The target is an Sm domain-containing protein from the TACK group.

Target sequence: MWRIKLPKLPLAVLKSALNKKVRIKLKDNSTYEGQLIALDEYMNIALSDTIELDENNNPRVRWGITLIRGNNILWVEILE

Starting nanobody, numbered sequentially along the chain: EVQLVESGGGLVQAGGSLRLSCAASGFTFSNYIMTWYRQAPGKEREWVAAIFSSGTTNYADSVKGRFTISRDNSKNTVYLQMNSLKPEDTAVYYCNVIGFDPGGNLEQYWGQGTQVTVSS

Co-folded model of the target and the binder:
Amino acid sequence: MWRIKLPKLPLAVLKSALNKKVRIKLKDNSTYEGQLIALDEYMNIALSDTIELDENNNPRVRWGITLIRGNNILWVEILE
Amino acid sequence: EVQLVESGGGLVQAGGSLRLSCAASGFTFSNYIMTWYRQAPGKEREWVAAIFSSGTTNYADSVKGRFTISRDNSKNTVYLQMNSLKPEDTAVYYCNVIGFDPGGNLEQYWGQGTQVTVSS
Repeated sequence: MWRIKLPKLPLAVLKSALNKKVRIKLKDNSTYEGQLIALDEYMNIALSDTIELDENNNPRVRWGITLIRGNNILWVEILE
Repeated sequence: EVQLVESGGGLVQAGGSLRLSCAASGFTFSNYIMTWYRQAPGKEREWVAAIFSSGTTNYADSVKGRFTISRDNSKNTVYLQMNSLKPEDTAVYYCNVIGFDPGGNLEQYWGQGTQVTVSS
């Protein structure tokens, strides 16, 4: 699995991950995993079945649906 | 306050069509996503289709090609056109909106659901 940092993340690569599980690190050091259900041209991302991970990558909080602003994303890891 | 009201559910024979509506009020988000979810008896709720405020759409693999999500901004209403319905589409369908308010806070609202029953 490759981690891809913004702004180098090609939109086409992220589009290929639609309906797949992803892990997303935010600039505030928080980490989320969920199914990628939508993205827009600004790299805003909607996840379903979202969990927030702690510093050891263990589940900490379950959020359900969440919306992540593209400008807050540090990297995205596409999980299969 | 934000309110979402689903309508258009009912009983339909397999192979038929149905159009769901989700009317939104009190809604001031500039950047948001509206989704349809469904929940069949004894199953977990599953997402069905999504539309961004930009108009970008996506669909669950199980409905792709049969369902179409759309939005009429003049009526603050999102639609789910369901064609080629199957008994496994039987569920309560829920509308959801998630977006950022003017202060930058993430807010989420659910509708009450509308029942769709597909008979063989």

All structures and binding outcomes described here are computed predictions, and none has been measured.

## Step 1: Position 52

The first replacement is F to Q at position 52, in the binder's CDR2, where the ring rests against target A38, L39, D40, N44 and L67. The calculation strongly disfavors it, so the starting design remains the incumbent. The variant cannot be placed reliably on the target, probably because a polar amide is a poor substitute for a large hydrophobic ring.

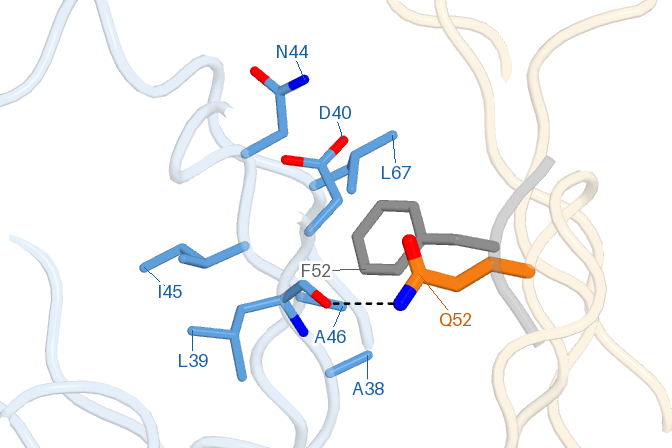
F to Q at position 52 near target A38, L39, D40 and L67, with the old side chain gray, the new one orange and target residues blue. Here and below, any dashes link polar atoms that lie close in one sampled model; some don't hold up in repeat predictions, and the text doesn't count them.

## Step 2: Position 52

The same ring, spanning the target patch around A38, is exchanged by F to I at position 52. The replacement is predicted to be tolerated, without gain, and the incumbent stays. I52 retains only target D40, and binder N58 loses target L18. Hydrophobic character may therefore matter more here than the ring's full reach.

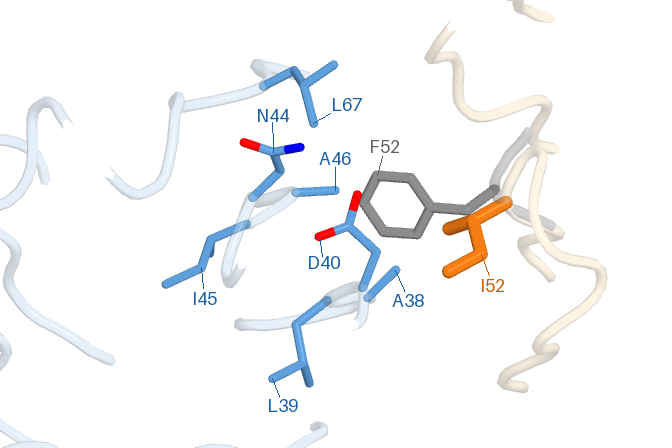
F to I at position 52, beside target A38, L39, D40 and N44.

## Step 3: Positions 35 and 108

T to D at position 35 in CDR1 accompanies Q to K at position 108 in CDR3. Both old residues graze target I65, and T35 also grazes I37. The variant is a far poorer predicted binder and is dropped. No dependable complex emerges. Placing charge beside these isoleucines may be costly, though either replacement could be responsible.

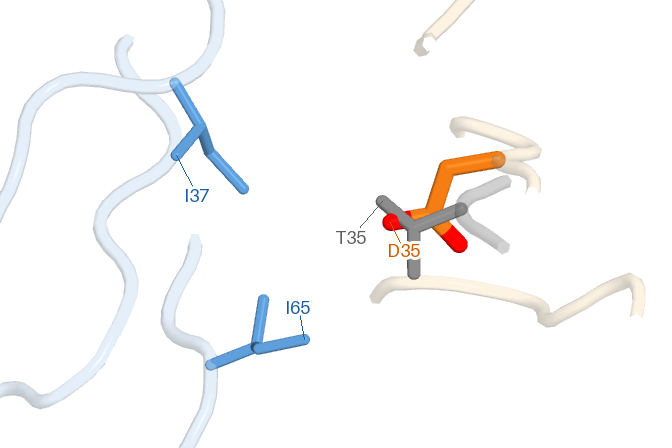
T to D at position 35, with target I37 and I65.

## Step 4: Position 31

N to I at position 31 changes a CDR1 residue that only brushes target L67. This design is predicted to bind more tightly and becomes the incumbent. I31 lies against target N44, while binder F52 gains target I45. The benefit may come from a closer fit across this area as much as from the isoleucine itself.

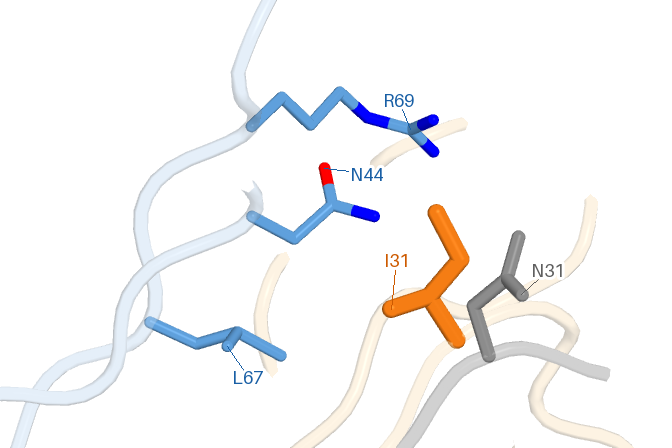
N to I at position 31, with target N44, L67 and R69.

## Step 5: Positions 98 and 100

CDR3 receives I to E at position 98 and F to Q at position 100. I98 covers target I65, T66 and L67, and F100 meets L67 and R69. The pair is predicted to be severely damaging and is discarded. The binding arrangement becomes uncertain, plausibly because target I65 and L67 lose nonpolar partners. The two effects cannot be separated.

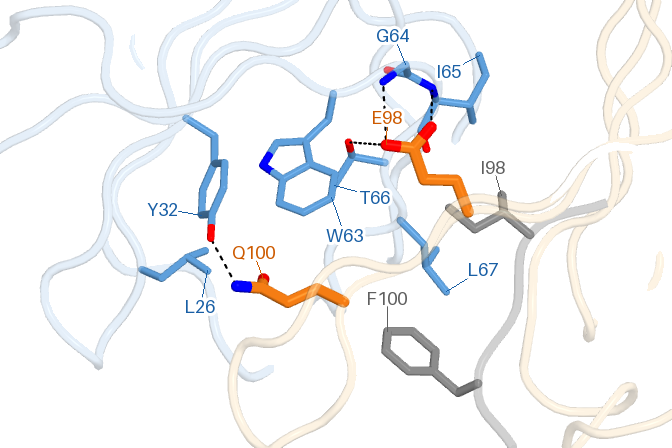
I to E at position 98 and F to Q at position 100, with target I65, T66 and L67.

## Step 6: Positions 33 and 56

Two side chains each lose a carbon: I to V at position 33 in CDR1 and T to S at position 56 in CDR2. I33 contacts target A46, and T56 skims L39, D40 and E41. The calculation favors the pair, making this the new incumbent. V33 and S56 touch the same residues as their predecessors, so the contacts do not explain the gain.

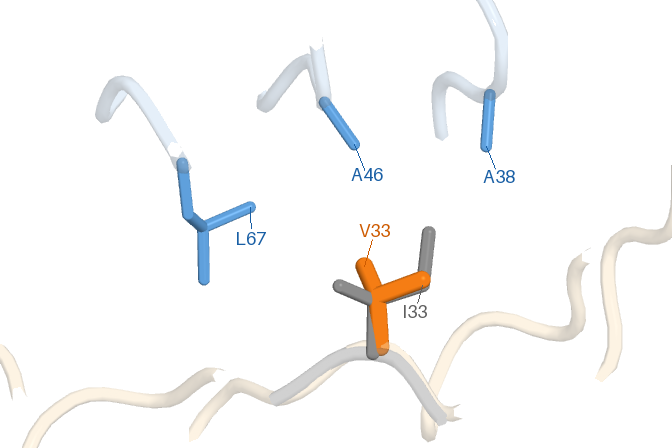
I to V at position 33, with target A38, A46 and L67.

## Step 7: Positions 31 and 52

I to K at position 31 is combined with F to L at position 52. I31 meets target N44, while F52 spans A38, L39, D40, N44, I45 and L67. Predicted binding is much weaker, and the incumbent stands. No reliable placement is found. Since an aliphatic residue is tolerated at 52 in step 2, suspicion falls on the lysine, whose charge may sit poorly near target L67 and R69.

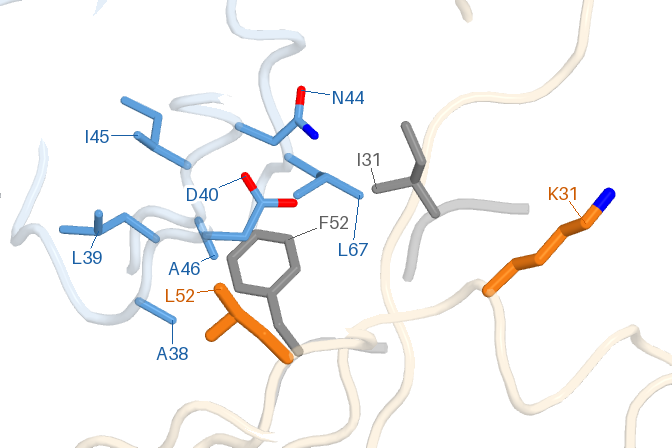
I to K at position 31 and F to L at position 52, laid onto the earlier pose beside target D40, N44 and L67.

## Step 8: Positions 52 and 100

The replacements are F to R at position 52 and F to Y at position 100. The first ring covers the patch around target A38, and the second contacts L67 and R69. Strongly disfavored by the calculation, the variant is set aside. Its position on the target is unresolved. Although target D40 is nearby, burying arginine may cost more than an ion pair returns, and the tyrosine may also contribute.

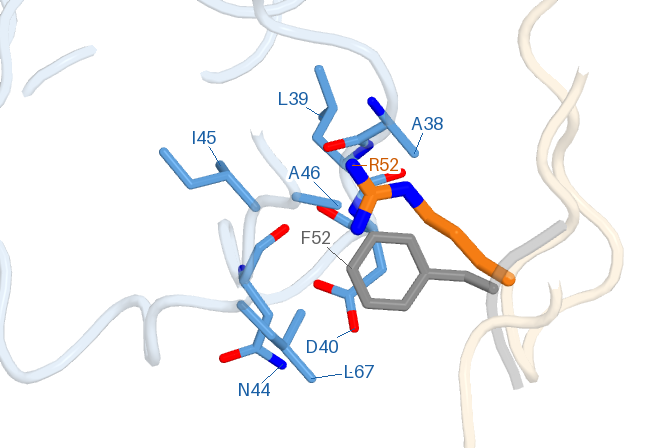
F to R at position 52, laid onto the earlier pose beside target A38, L39 and D40.

## Step 9: Positions 31 and 52

I to N at position 31 restores the starting residue, alongside F to L at position 52. Both outgoing residues touch target N44, and F52 covers the surrounding patch too. Predicted binding is essentially unchanged, so the incumbent is retained.

L52 keeps target A38, L39 and D40, while N31 makes only glancing contacts. Binder S54 gains a hydrogen bond to target D40, perhaps offsetting the loss of target L67 by binder I98 and L106. The comparison points to lysine as the problem in step 7.

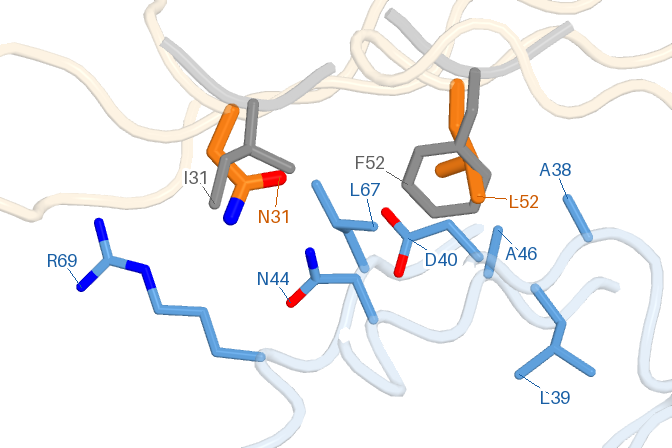
I to N at position 31 and F to L at position 52, with target A38, L39, D40 and N44.

## Step 10: Positions 52 and 59

CDR2 takes F to M at position 52 and Y to F at position 59. F52 occupies the patch around target A38, and the Y59 backbone hydrogen-bonds to target N19. The result is a better predicted binder and takes over as incumbent.

M52 holds target A38, L39, D40 and N44 but gives up I45 and L67. F59 preserves the backbone bond, and binder S54 settles against target D40. Flexible, nonpolar methionine may follow this surface more comfortably than a ring, although neither replacement can be credited alone.

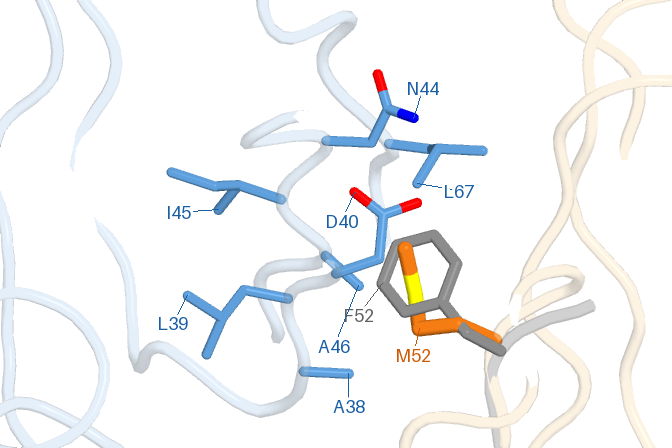
F to M at position 52, with target A38, L39, D40 and N44.

## Step 11: Positions 54 and 100

S to D at position 54 in CDR2 is paired with F to Y at position 100. S54 abuts target D40, and F100 lies over L67 and R69. The pair is predicted to be highly damaging and is not kept. No trustworthy complex forms in the model. Repulsion between the new aspartate and target D40 is a plausible cause, with the tyrosine's share unknown.

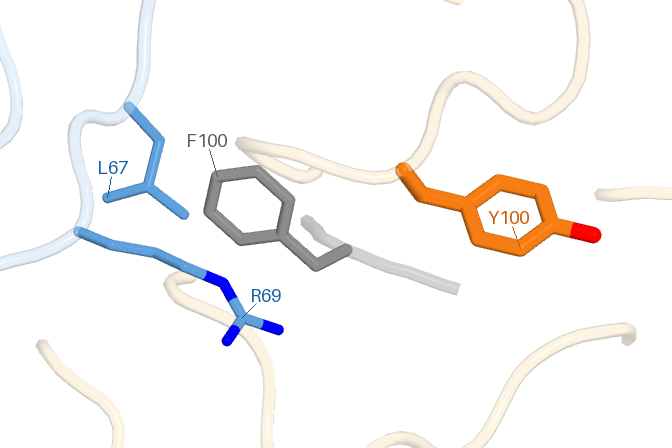
F to Y at position 100, laid onto the earlier pose beside target L67 and R69.

## Step 12: Positions 54 and 108

S to D at position 54 now comes with Q to N at position 108. The serine contacts target D40, and the glutamine lightly touches I65. This variant is predicted to bind far more weakly, leaving the incumbent in place.

The binder shifts, with D54 forming a salt bridge to target K15 and N108 finding no lasting partner. Binder I31, V33 and W47 lose target N44, A46 and N19, respectively. The ion pair apparently cannot repay the lost packing.

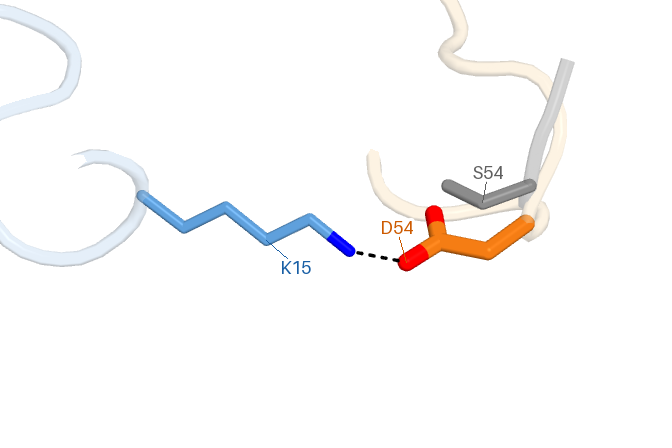
S to D at position 54 with target K15, the old binder laid onto the new pose.

## Step 13: Positions 31 and 54

I to N at position 31 and S to D at position 54 alter residues that meet target N44 and D40, respectively. The calculation disfavors them by a wide margin, and neither is carried forward. N31 hydrogen-bonds to target D40, while D54 has no persistent contact. Because N31 is tolerated in step 9, the aspartate is the likelier cause.

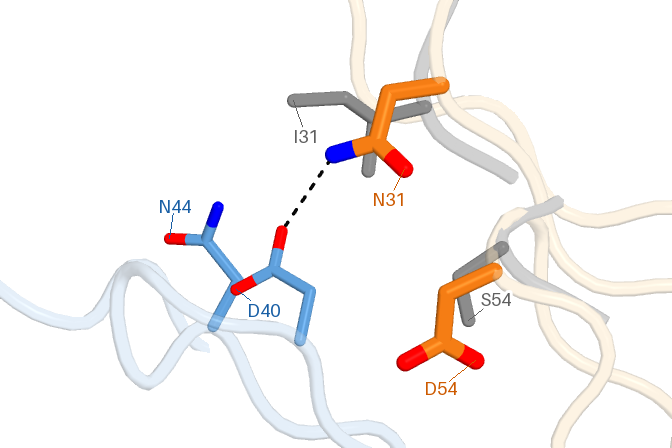
I to N at position 31 and S to D at position 54 with target D40 and N44, the old binder laid onto the new pose.

## Step 14: Position 54

S to D at position 54 is made alone, removing the serine beside target D40. The design is a much poorer predicted binder, and the incumbent holds. The shift of step 12 recurs, with the salt bridge to target K15 and the same losses at binder I31, V33 and W47. This replacement is thus sufficient for the damage, probably because two neighboring carboxylates repel each other.

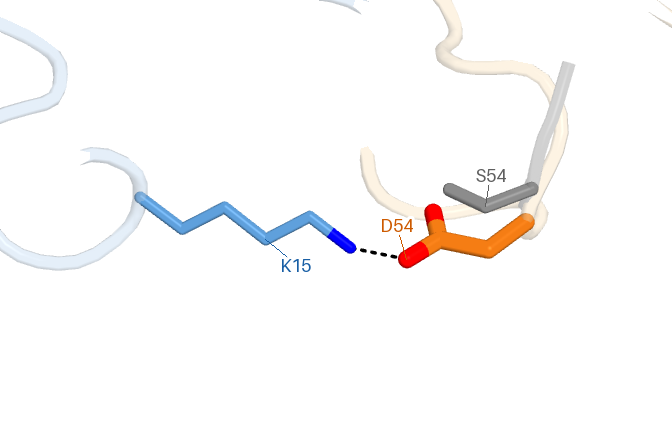
S to D at position 54 beside target K15, with the old binder superimposed on the new pose.

## Step 15: Positions 100 and 108

F to Y at position 100 joins Q to N at position 108. F100 contacts target L67 and R69, and Q108 just reaches I65. Predicted binding weakens sharply, so the pair is dropped.

Y100 keeps the ring's partners, and N108 has no stable one. Binder V33 trades target A46 for L67, binder P102 gains target Y32, and binder I31 and W47 lose target N44 and N19. Accommodating the added hydroxyl may disturb the wider fit, but the shorter side chain at 108 could also matter.

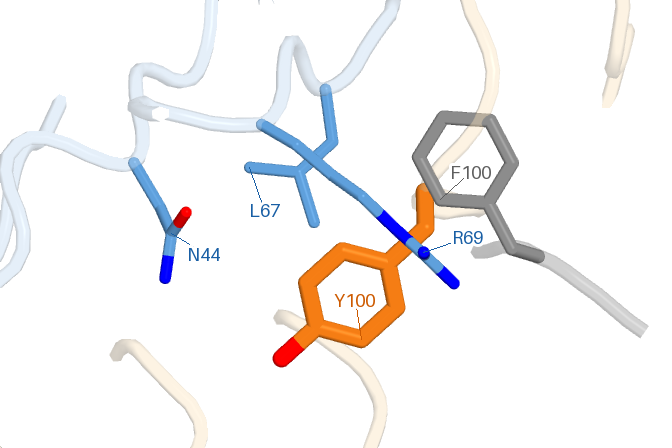
F to Y at position 100 with target N44, L67 and R69, the old binder laid onto the new pose.

## Step 16: Positions 50 and 52

CDR2 receives A to I at position 50 and M to I at position 52. A50 grazes target I37 and A38, while M52 covers A38, L39, D40 and N44. The combination is heavily disfavored by the calculation, and the incumbent remains.

I50 engages target I37, I52 keeps all but N44, and binder Y32 gains target D40, N44 and L67. However, binder I31, V33 and W47 again lose target N44, A46 and N19. As isoleucine at 52 is tolerated in step 2, extra bulk at 50 may be prying the surfaces out of register.

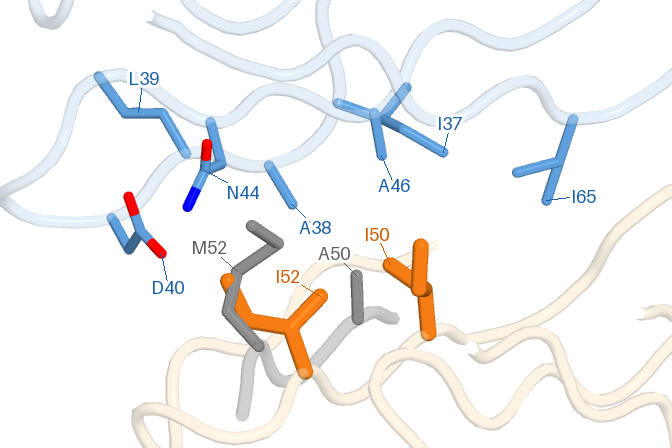
A to I at position 50 and M to I at position 52, with target I37, A38, L39 and D40.

## Step 17: Positions 32 and 98

Y to L at position 32 in CDR1 accompanies I to T at position 98. Binder Y32 brushes target L67, and I98 rests on I65 and T66. The variant is predicted to bind more weakly and is not adopted.

Both new residues contact target L67. Binder T35 meets target I65 and binder Q108 hydrogen-bonds to its backbone, but I31 loses target N44. These gains seem not to compensate, perhaps because threonine offers less hydrophobic surface than isoleucine.

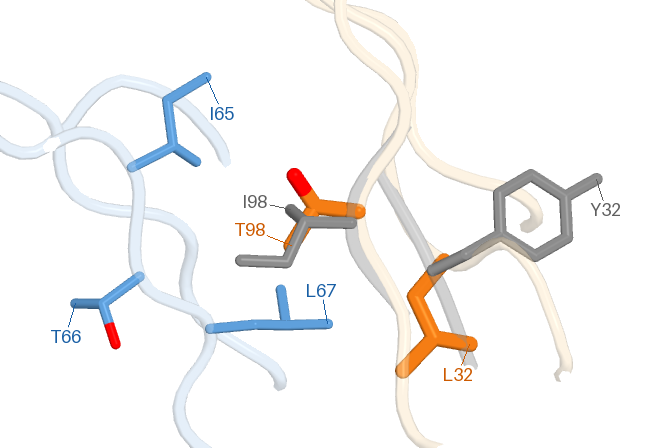
Y to L at position 32 and I to T at position 98, with target I65, T66 and L67.

## Step 18: Position 31

I to S at position 31 shrinks the side chain lying against target N44. The replacement is predicted to be neutral, and the incumbent is kept. S31 only skims target N44, L67 and R69, which suggests that the isoleucine's contact is dispensable in this background despite the gain in step 4.

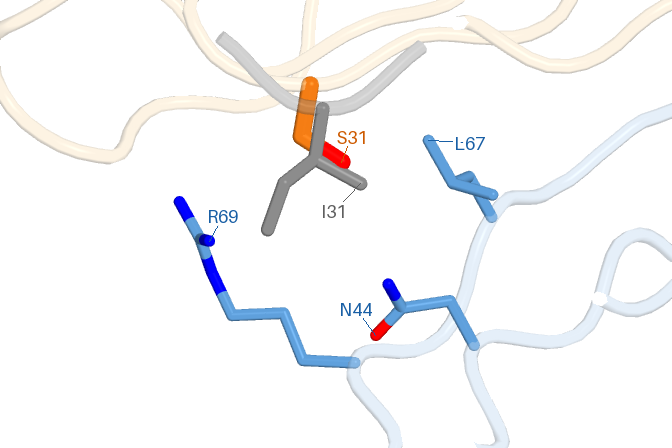
I to S at position 31, with target N44, L67 and R69.

## The resulting design

The best design is the incumbent from step 10, a far better predicted binder than the start, with a confidently modelled interface. It carries N to I at position 31, I to V at position 33, F to M at position 52, T to S at position 56 and Y to F at position 59.

Final sequence: EVQLVESGGGLVQAGGSLRLSCAASGFTFSIYVMTWYRQAPGKEREWVAAIMSSGSTNFADSVKGRFTISRDNSKNTVYLQMNSLKPEDTAVYYCNVIGFDPGGNLEQYWGQGTQVTVSS

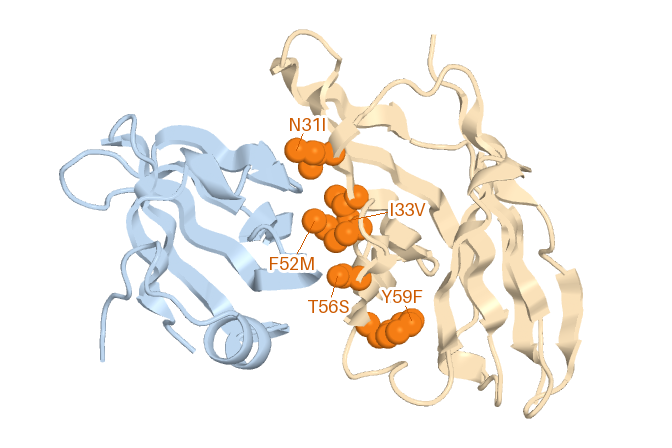
The final complex, with the target pale blue, the binder pale orange and side chains that differ from the start as orange spheres.

## What this target wants

The predictions favor nonpolar cover for the target stretch from I65 to L67. Binder I98 and F100 supply it, with Y37, N96 and W110 also gathered around target I65. Elsewhere, binder W47 and N58 lie against target I37, while N58, D61 and the F59 backbone hydrogen-bond to target N19. Several of these residues are never varied, so their importance is inferred from contacts alone.

Over target A38 to D40, the calculation prefers a hydrophobic side chain at binder position 52: methionine in the best design, with phenylalanine, isoleucine and leucine workable in some backgrounds. Small, neutral neighbors suit it, namely A50, S54 and S56, the last of which hydrogen-bonds to the target L39 backbone in the final model. Binder V33 suffices against target A46, and position 31 accepts isoleucine or a small neutral residue.

The clearest thing to avoid is aspartate at 54, followed by glutamine at 52. The predictions also disfavor combinations that introduce charge at 31, 35, 52, 98 or 108, bulk at 50, threonine at 98, or tyrosine or glutamine at 100, although none of those replacements is tested alone.